# Swaps in a minibinder against a TlpA family reductase

The target was the TlpA family protein disulfide reductase from an Anaerolineales bacterium.

Target sequence: MLSQVPAQRVISTTAEAPLPGYAAPDFTLTTTTGETIQLAETRGQPVVVNFWATWCGPCRAEMPDFQRASERLAGQALILGVNQRETAAQVTEFALKLTIDYPLLLDTTGDINQLYRVRAIPTTVFIDENGIIDEVYTGVMTQAVLEQKLAALLAE

Starting binder: DNNFSEEDEEELRELLERFRQSLEFQIRSFRRYMEEEAGEADEEEIEEYIEKFLESFGFSLEDFIERFLEFLERRQ

Predicted starting complex, target first:
């Protein structure tokens, strides 16, 4: 038990917290298409995590902007939508209507929402290629604001 | 008629509360933008934000209406 302390110190160079400057808390979720995505395995490129739900008007208003960004940034950054407590069927039907193709992850228990301390949606977490949170943004974004934040994230 | 079960009353309460919380959040976000950002934004930027806010508000109303109508239909 105590003999494990040196190894823990080596592997924990940056603490996890859902805050700028901290390592993004890891999670593993299943997409609407049945794939499993673990956040830590996406290191090596910037990741944008968007917390949303189908009943959220401002989420719906900004999702087409995220889709266009995802298409433009293929291979440069990954956009992930983390859905709050809805079924794969609900999310799939919604995504089809809006023509959303980026991965939509199912937080059916709400555990990842709590892990990230998301109190309101939409909330968007910008994560650099090393897994460090650059910014946590709460509220709807215009296309111009989203593009500005993505450009800043990629410049790092 | 007195057709509301305790389950129906709870469902309606949750529907209204979710709607209220969503609108309250949107209004607080708009107020924050006007107080903290709009003074340094040009007219085009302010217009873009207002359009997004109104679109967001409209989608929230649409969702509430659809869910409320579904609630009423289940009670027929």
């Amino acid at each position: 038990m105590l003999s494990q302390v040196p190894a823990q110190r080596v592997i924990s160079t940056t603490a996890e917290a859902p805050l700028p400057g901290y390592a993004a808390p890891d999670f593993t979720l299943t997409t609407t298409t049945g794939e499993t995505i673990q956040l830590a395995e996406t290191r090596g490129q910037p990741v944008v995590v968007n917390f949303w739900a189908t009943w959220c008007g401002p989420c719906r208003a900004e999702m087409p902007d995220f889709q266009r960004a995802s298409e433009r940034l293929a291979g440069q950054a990954l956009i992930l939508g983390v859905n709050q407590r809805e079924t794969a069927a609900q999310v799939t039907e919604f995504a089809l209507k809006l023509t959303i193709d980026y991965p939509l992850l199912l937080d059916t228990t709400g555990d990842i929402n709590q892990l990230y301390r998301v109190r309101a949606i939409p909330t968007t977490v910008f994560i650099d290629e090393n897994g460090i949170i650059d910014e946590v943004y709460t509220g709807v974004m215009t296309q111009a604001v989203l593009e500005q934040k993505l450009a800043a994230l990629l410049a790092e | 008629d007195n057709n509301f079960s305790e389950e129906d009353e709870e469902e309606l309460r949750e529907l209204l509360e979710r709607f209220r919380q969503s609108l309250e959040f949107q209004i607080r976000s708009f107020r924050r933008y006007m107080e903290e950002e709009a003074g340094e934004a040009d007219e085009e930027e302010i217009e873009e934000y207002i359009e997004k806010f109104l679109e967001s508000f409209g989608f929230s109303l649409e969702d509430f209406i659809e869910r409320f109508l579904e609630f009423l239909e289940r009670r027929q």

Every structure and binding effect described here was predicted by computation, not measured.

## Round 1: K52H+E55Q

If K52H+E55Q was made, the binder was predicted to bind much worse than the starting design, which remained the running best. Binder K52 had lain against target A61, V140 and T142, hydrogen-bonded to the A61 backbone and formed a salt bridge with D65. The shorter, mostly neutral histidine lost both polar links and V140, a plausible cost. Q55 also loosened its contact with target A61.

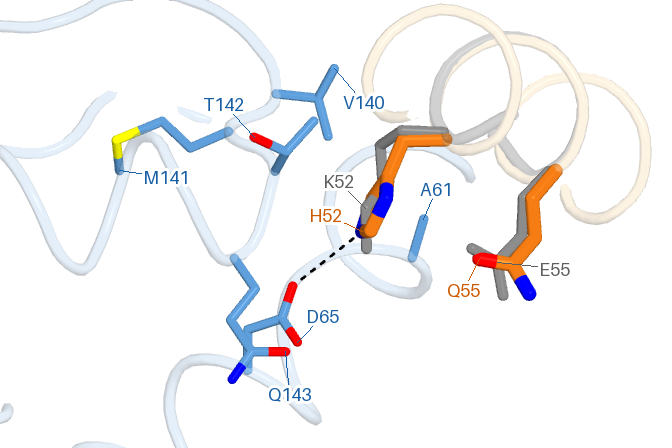
K52H+E55Q near target A61, D65 and T142, with old side chains gray, new ones orange and target residues blue. These views use one predicted model apiece and draw its polar contacts as dashes; the discussion ignores those that don't recur across predictions.

## Round 2: R18N+E62D

Following R18N+E62D, the modelled complex was far less stable. On the binder, R18 had rested against target W55 and E62 had paired with target R60. The shorter replacements may have fallen short of these partners, but the variant could not be placed reliably enough to tell.

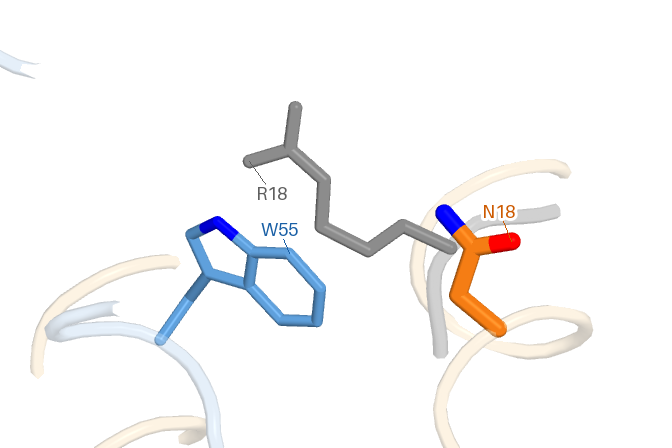
R18N beside target W55, with the variant overlaid on the earlier pose.

## Round 3: F25Y+K52Q

The predicted interaction between the target and the F25Y+K52Q variant suffered badly, and its position was uncertain. Binder F25 had sat against target A120, T138 and G139, where an added hydroxyl might fit poorly. Glutamine at binder position 52 lacked the charge to pair with target D65. Either swap could have been responsible.

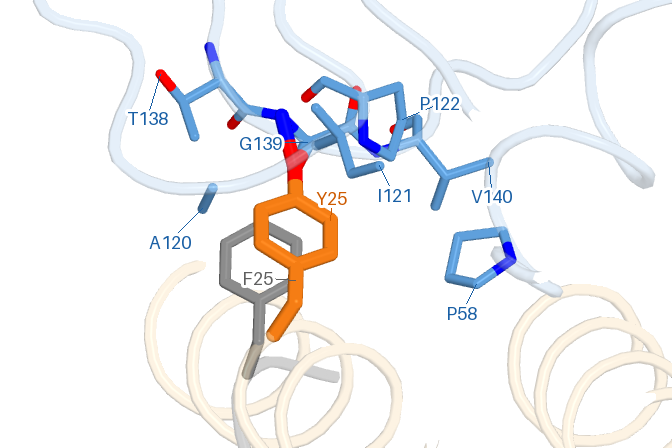
F25Y among target residues including A120, T138 and G139.

## Round 4: R18Y+Y49W

With R18Y+Y49W, the binder was expected to bind less avidly. Its Y18 still met target W55 and its W49 still met target T142, while its E37 gained contact with target V145. These contacts did not explain the decline.

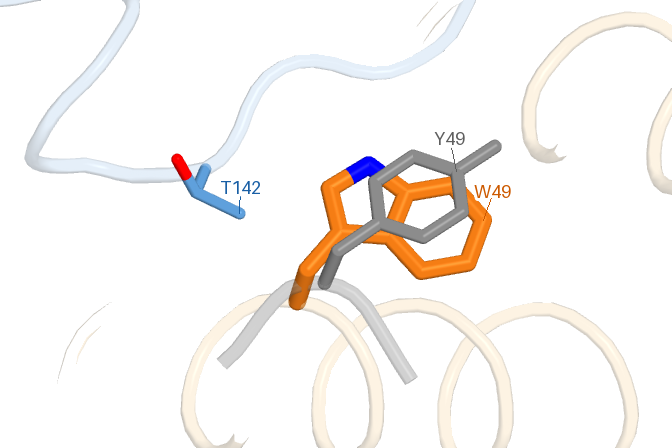
Y49W beside target T142.

## Round 5: R18Q+F25E+S60H

Predicted binding, given R18Q+F25E+S60H, dropped sharply, and no dependable arrangement emerged. F25E put a charge where a ring had covered target A120, T138 and G139, probably an expensive place to bury one. However, the binder also gave up R18, next to target W55, and acquired a bulkier residue where S60 had grazed target G57 and P58.

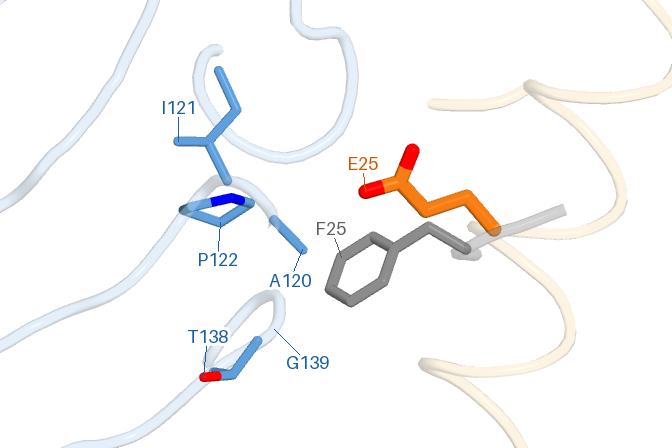
F25E near target A120, I121, T138 and G139.

## Round 6: R18H+G39P

With R18H+G39P, predicted binding improved greatly, and this variant became the running best. Binder H18 kept contact with target W55. Binder Q21 and S22 now joined it there, with S22 hydrogen-bonding to the W55 backbone, while binder F25 left target T138 and G139.

The compact histidine may have let the first helix settle closer to W55. Position 39 stayed clear of the target, but proline could have stiffened the binder, so neither swap earned sole credit.

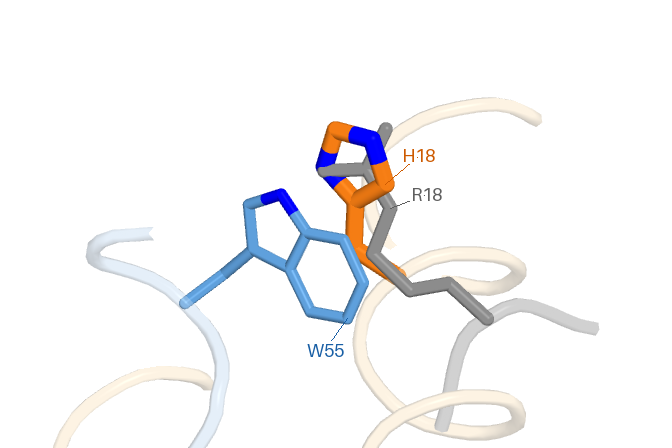
R18H beside target W55.

## Round 7: S56A+F59Y

If S56A+F59Y was made, the binder was predicted to bind about as well as the running best, so neither swap was kept. Binder A56 met target P58 as serine had, and Y59 covered target G57, R60 and A61 as phenylalanine had. Removing one hydroxyl and adding another apparently mattered little.

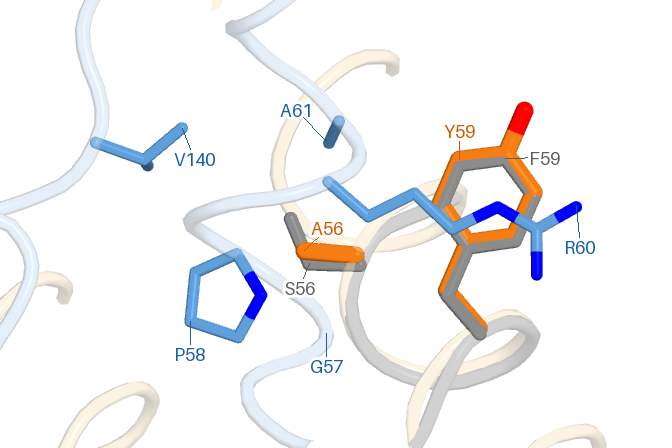
S56A+F59Y near target G57, P58, R60 and A61.

## Round 8: H18R+E55R+I65L

Following H18R+E55R+I65L, the computed complex was less stable. Binder R18 still touched target W55, but Q21 and S22 lost their hold there and F25 returned to target T138 and G139. This reversed the shift of round 6 with P39 still present, suggesting that histidine supported that fit.

Elsewhere on the binder, R55 kept contact with target A61, position 65 remained outside the interface, and E48 gained a hydrogen bond to the target Q143 backbone.

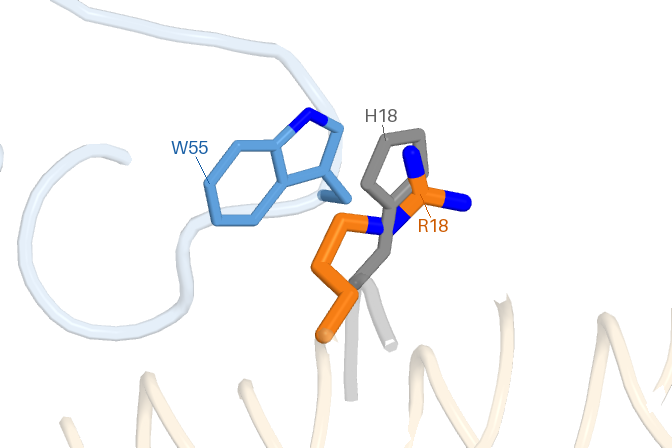
H18R beside target W55.

## Round 9: E37R+E45I+F59L

The modelled interaction between the target and the E37R+E45I+F59L variant suffered heavily, leaving no trustworthy placement. Binder E37 had hydrogen-bonded to target Y137, while E45 had no lasting partner. Leucine may have covered target G57, R60 and A61 less well than the flat F59 ring, though the other swaps could also have contributed.

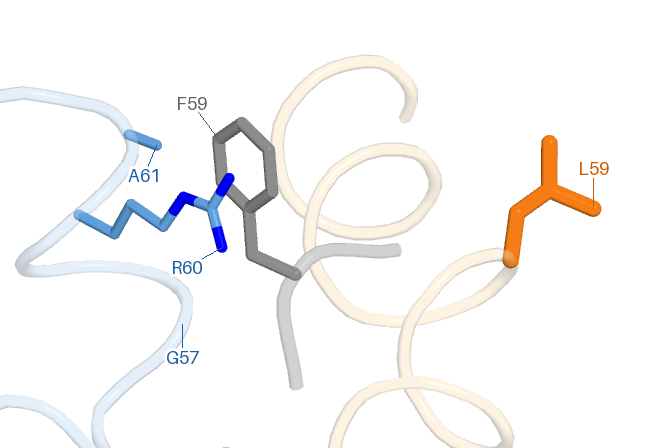
F59L near target G57, R60 and A61, with the variant overlaid on the earlier pose.

## Round 10: F25I+R32E+F59H

With F25I+R32E+F59H, the binder was expected to bind far less avidly. Binder I25 kept target A120 and I121 but no longer reached W55. E32 lost arginine's contact with target Y137 and its hydrogen bond to the T138 backbone, whereas H59 retained its neighbours. Hydrogen bonds from binder S22, S29 and E37 also vanished, suggesting a broad loosening of the first helix.

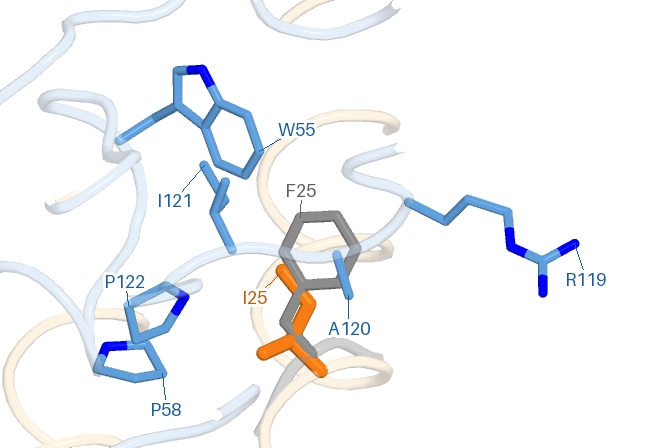
F25I near target W55, A120 and I121.

## Round 11: Y49E+E55M

Computed binding, given Y49E+E55M, fell steeply, with no clear docking position. Binder Y49 had covered target V140 and T142, and E55 had touched target A61. Trading a ring for a carboxylate beside valine probably sacrificed nonpolar contact, although the methionine's effect could not be separated.

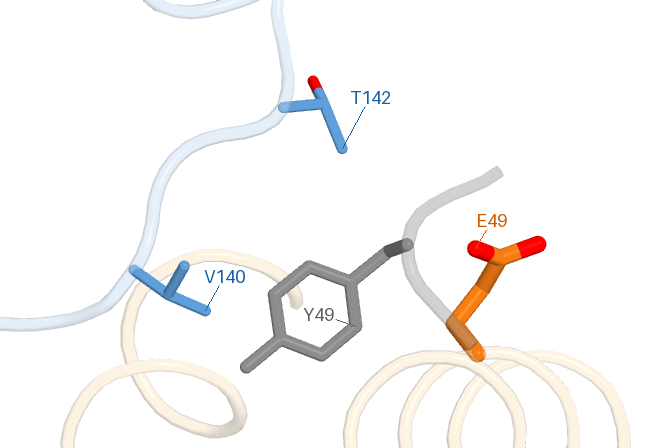
Y49E near target V140 and T142, with the variant overlaid on the earlier pose.

## Round 12: E45K+E62A

With E45K+E62A, predicted binding held roughly steady, and the running best stood. Binder A62 gave up the salt bridge to target R60, position 45 remained unengaged, and binder E37 let go of target Y137. Those links seemed dispensable here, which weakened the case for blaming E62D in round 2.

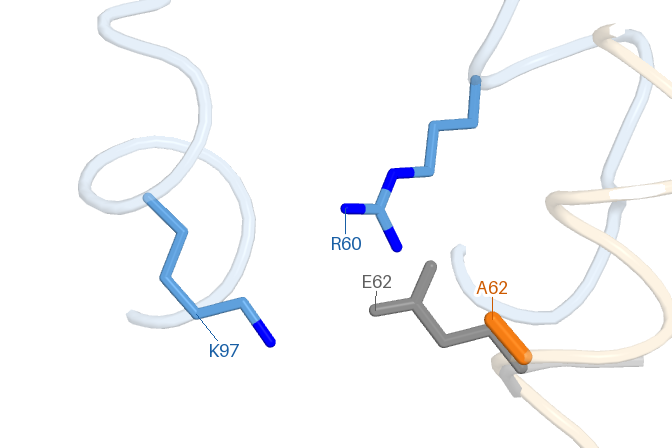
E62A near target R60 and K97.

## Round 13: F59R+E66K

If F59R+E66K was made, the binder was predicted to bind much worse. Binder R59 still lay along target G57, R60 and A61, but brought a positive charge close to R60. K66 lost glutamate's salt bridge to target K97. The binder's E62 salt bridge, S22 hydrogen bond and E37 contact with target Y137 went too. Repulsion from this basic patch was a likely contributor.

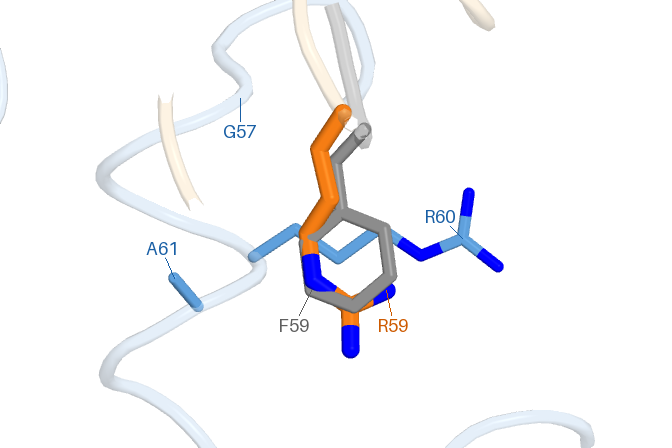
F59R against target G57, R60 and A61.

## Round 14: E45L+E66L

Following E45L+E66L, the predicted complex was far less stable and its geometry unreliable. Binder E66 had paired with target K97, which leucine could not do, while E45 had made no persistent contact. The former contacts alone hardly explained so large a loss.

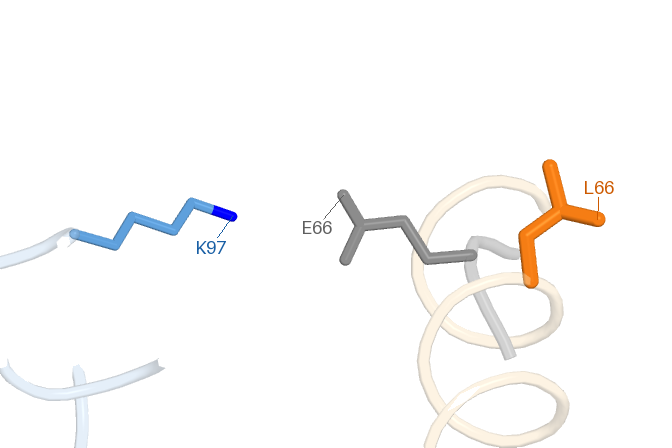
E66L near target K97, with the variant overlaid on the earlier pose.

## Round 15: K52Y+F59D

The computed interaction between the target and the K52Y+F59D variant suffered severely, and no convincing binding mode appeared. Tyrosine could not reproduce binder K52's salt bridge to target D65. Aspartate at binder position 59 complemented target R60 in charge, but offered little surface to cover G57 and A61. Both losses were plausible causes.

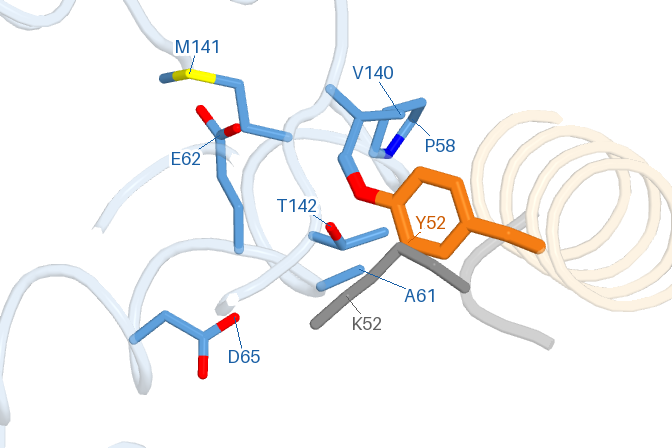
K52Y among target residues including A61, D65, V140 and T142.

## Round 16: Q26S+D63Y+R67K

With Q26S+D63Y+R67K, the binder was expected to bind more avidly, and all three swaps entered the running best. Binder Y63 lay against target T54 as well as W55, the residue aspartate had touched. S26 only brushed target P58, and K67 lost arginine's hydrogen bond to target T54. The broader ring contact was the most visible gain, though its effect was not isolated.

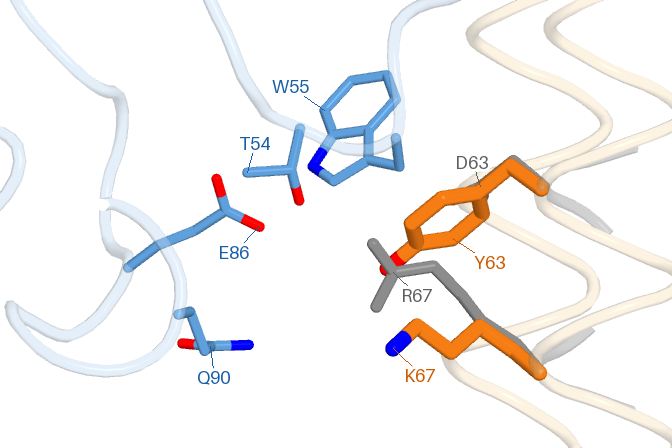
D63Y+R67K near target T54, W55, E86 and Q90.

## Round 17: L15I+F59Y+I65L

Modelled binding, given L15I+F59Y+I65L, stayed about level, and the swaps were not carried forward. Binder Y59 again covered target G57, R60 and A61, while positions 15 and 65 stayed off the target. Binder Y63 lost target T54 and binder E66 lost its salt bridge to target K97, so neither link appeared essential.

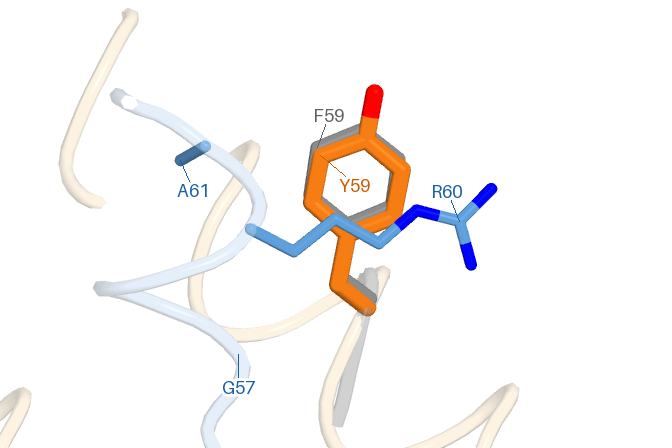
F59Y against target G57, R60 and A61.

## Round 18: F25W+R32M+S56V

With F25W+R32M+S56V, predicted binding weakened greatly. Binder W25 kept target W55, A120 and I121, and V56 added target V140 to its P58 contact. However, M32 lost arginine's hydrogen bond and contact with target Y137, binder E37 lost its hydrogen bond there, and binder S22 left target W55.

Binder S29 gained contact with target V140, and E37 gained target V145 and a salt bridge to K149. The larger side chains at 25 and 56 may have displaced the first helix, with the new contacts failing to compensate.

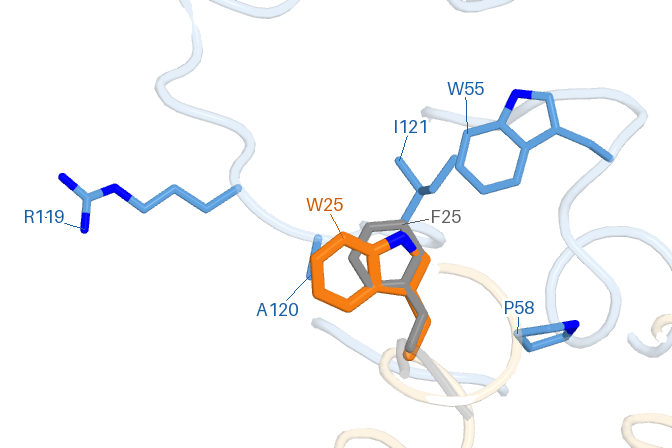
F25W near target W55, A120 and I121.

## What the target wanted from a binder

The best design came from round 16 and carried R18H+Q26S+G39P+D63Y+R67K. It was predicted to bind far better than the start, with a confidently modelled interface.

Final binder: DNNFSEEDEEELRELLEHFRQSLEFSIRSFRRYMEEEAPEADEEEIEEYIEKFLESFGFSLEYFIEKFLEFLERRQ

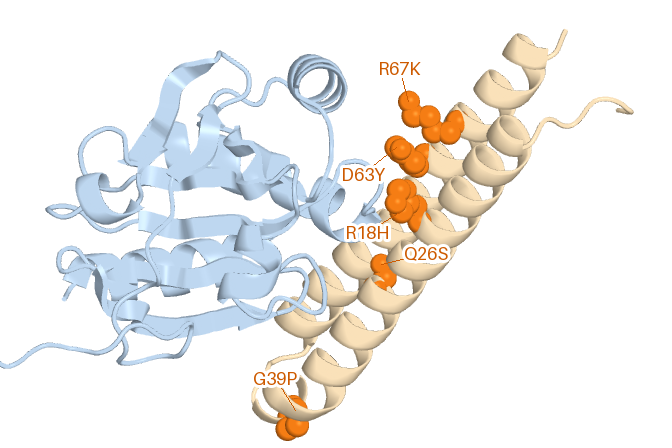
The final complex, with the target pale blue, the binder pale orange and side chains changed from the start as orange spheres.

The predictions favored surrounding target W55 with binder H18, Q21, S22, F25 and Y63. The hydrogen bond from S22 to the W55 backbone appeared with the largest gain, and its loss always accompanied a decline. Further along the first helix, binder S29 bonded to the target V140 backbone and R32 engaged target Y137.

On the binder's second helix, the predictions favored a long, positive K52 reaching target D65, tyrosine at 49 over target V140 and T142, a small serine or alanine at 56 beside target P58, and phenylalanine or tyrosine at 59 across target G57, R60 and A61. The salt bridges from binder E62 and E66 could each be lost at little predicted cost.

The predictions argued against replacing binder F25, R32, Y49 or K52, and against charged, aliphatic or histidine side chains at 59. Because every round combined swaps, these preferences remained inferences from recurring patterns.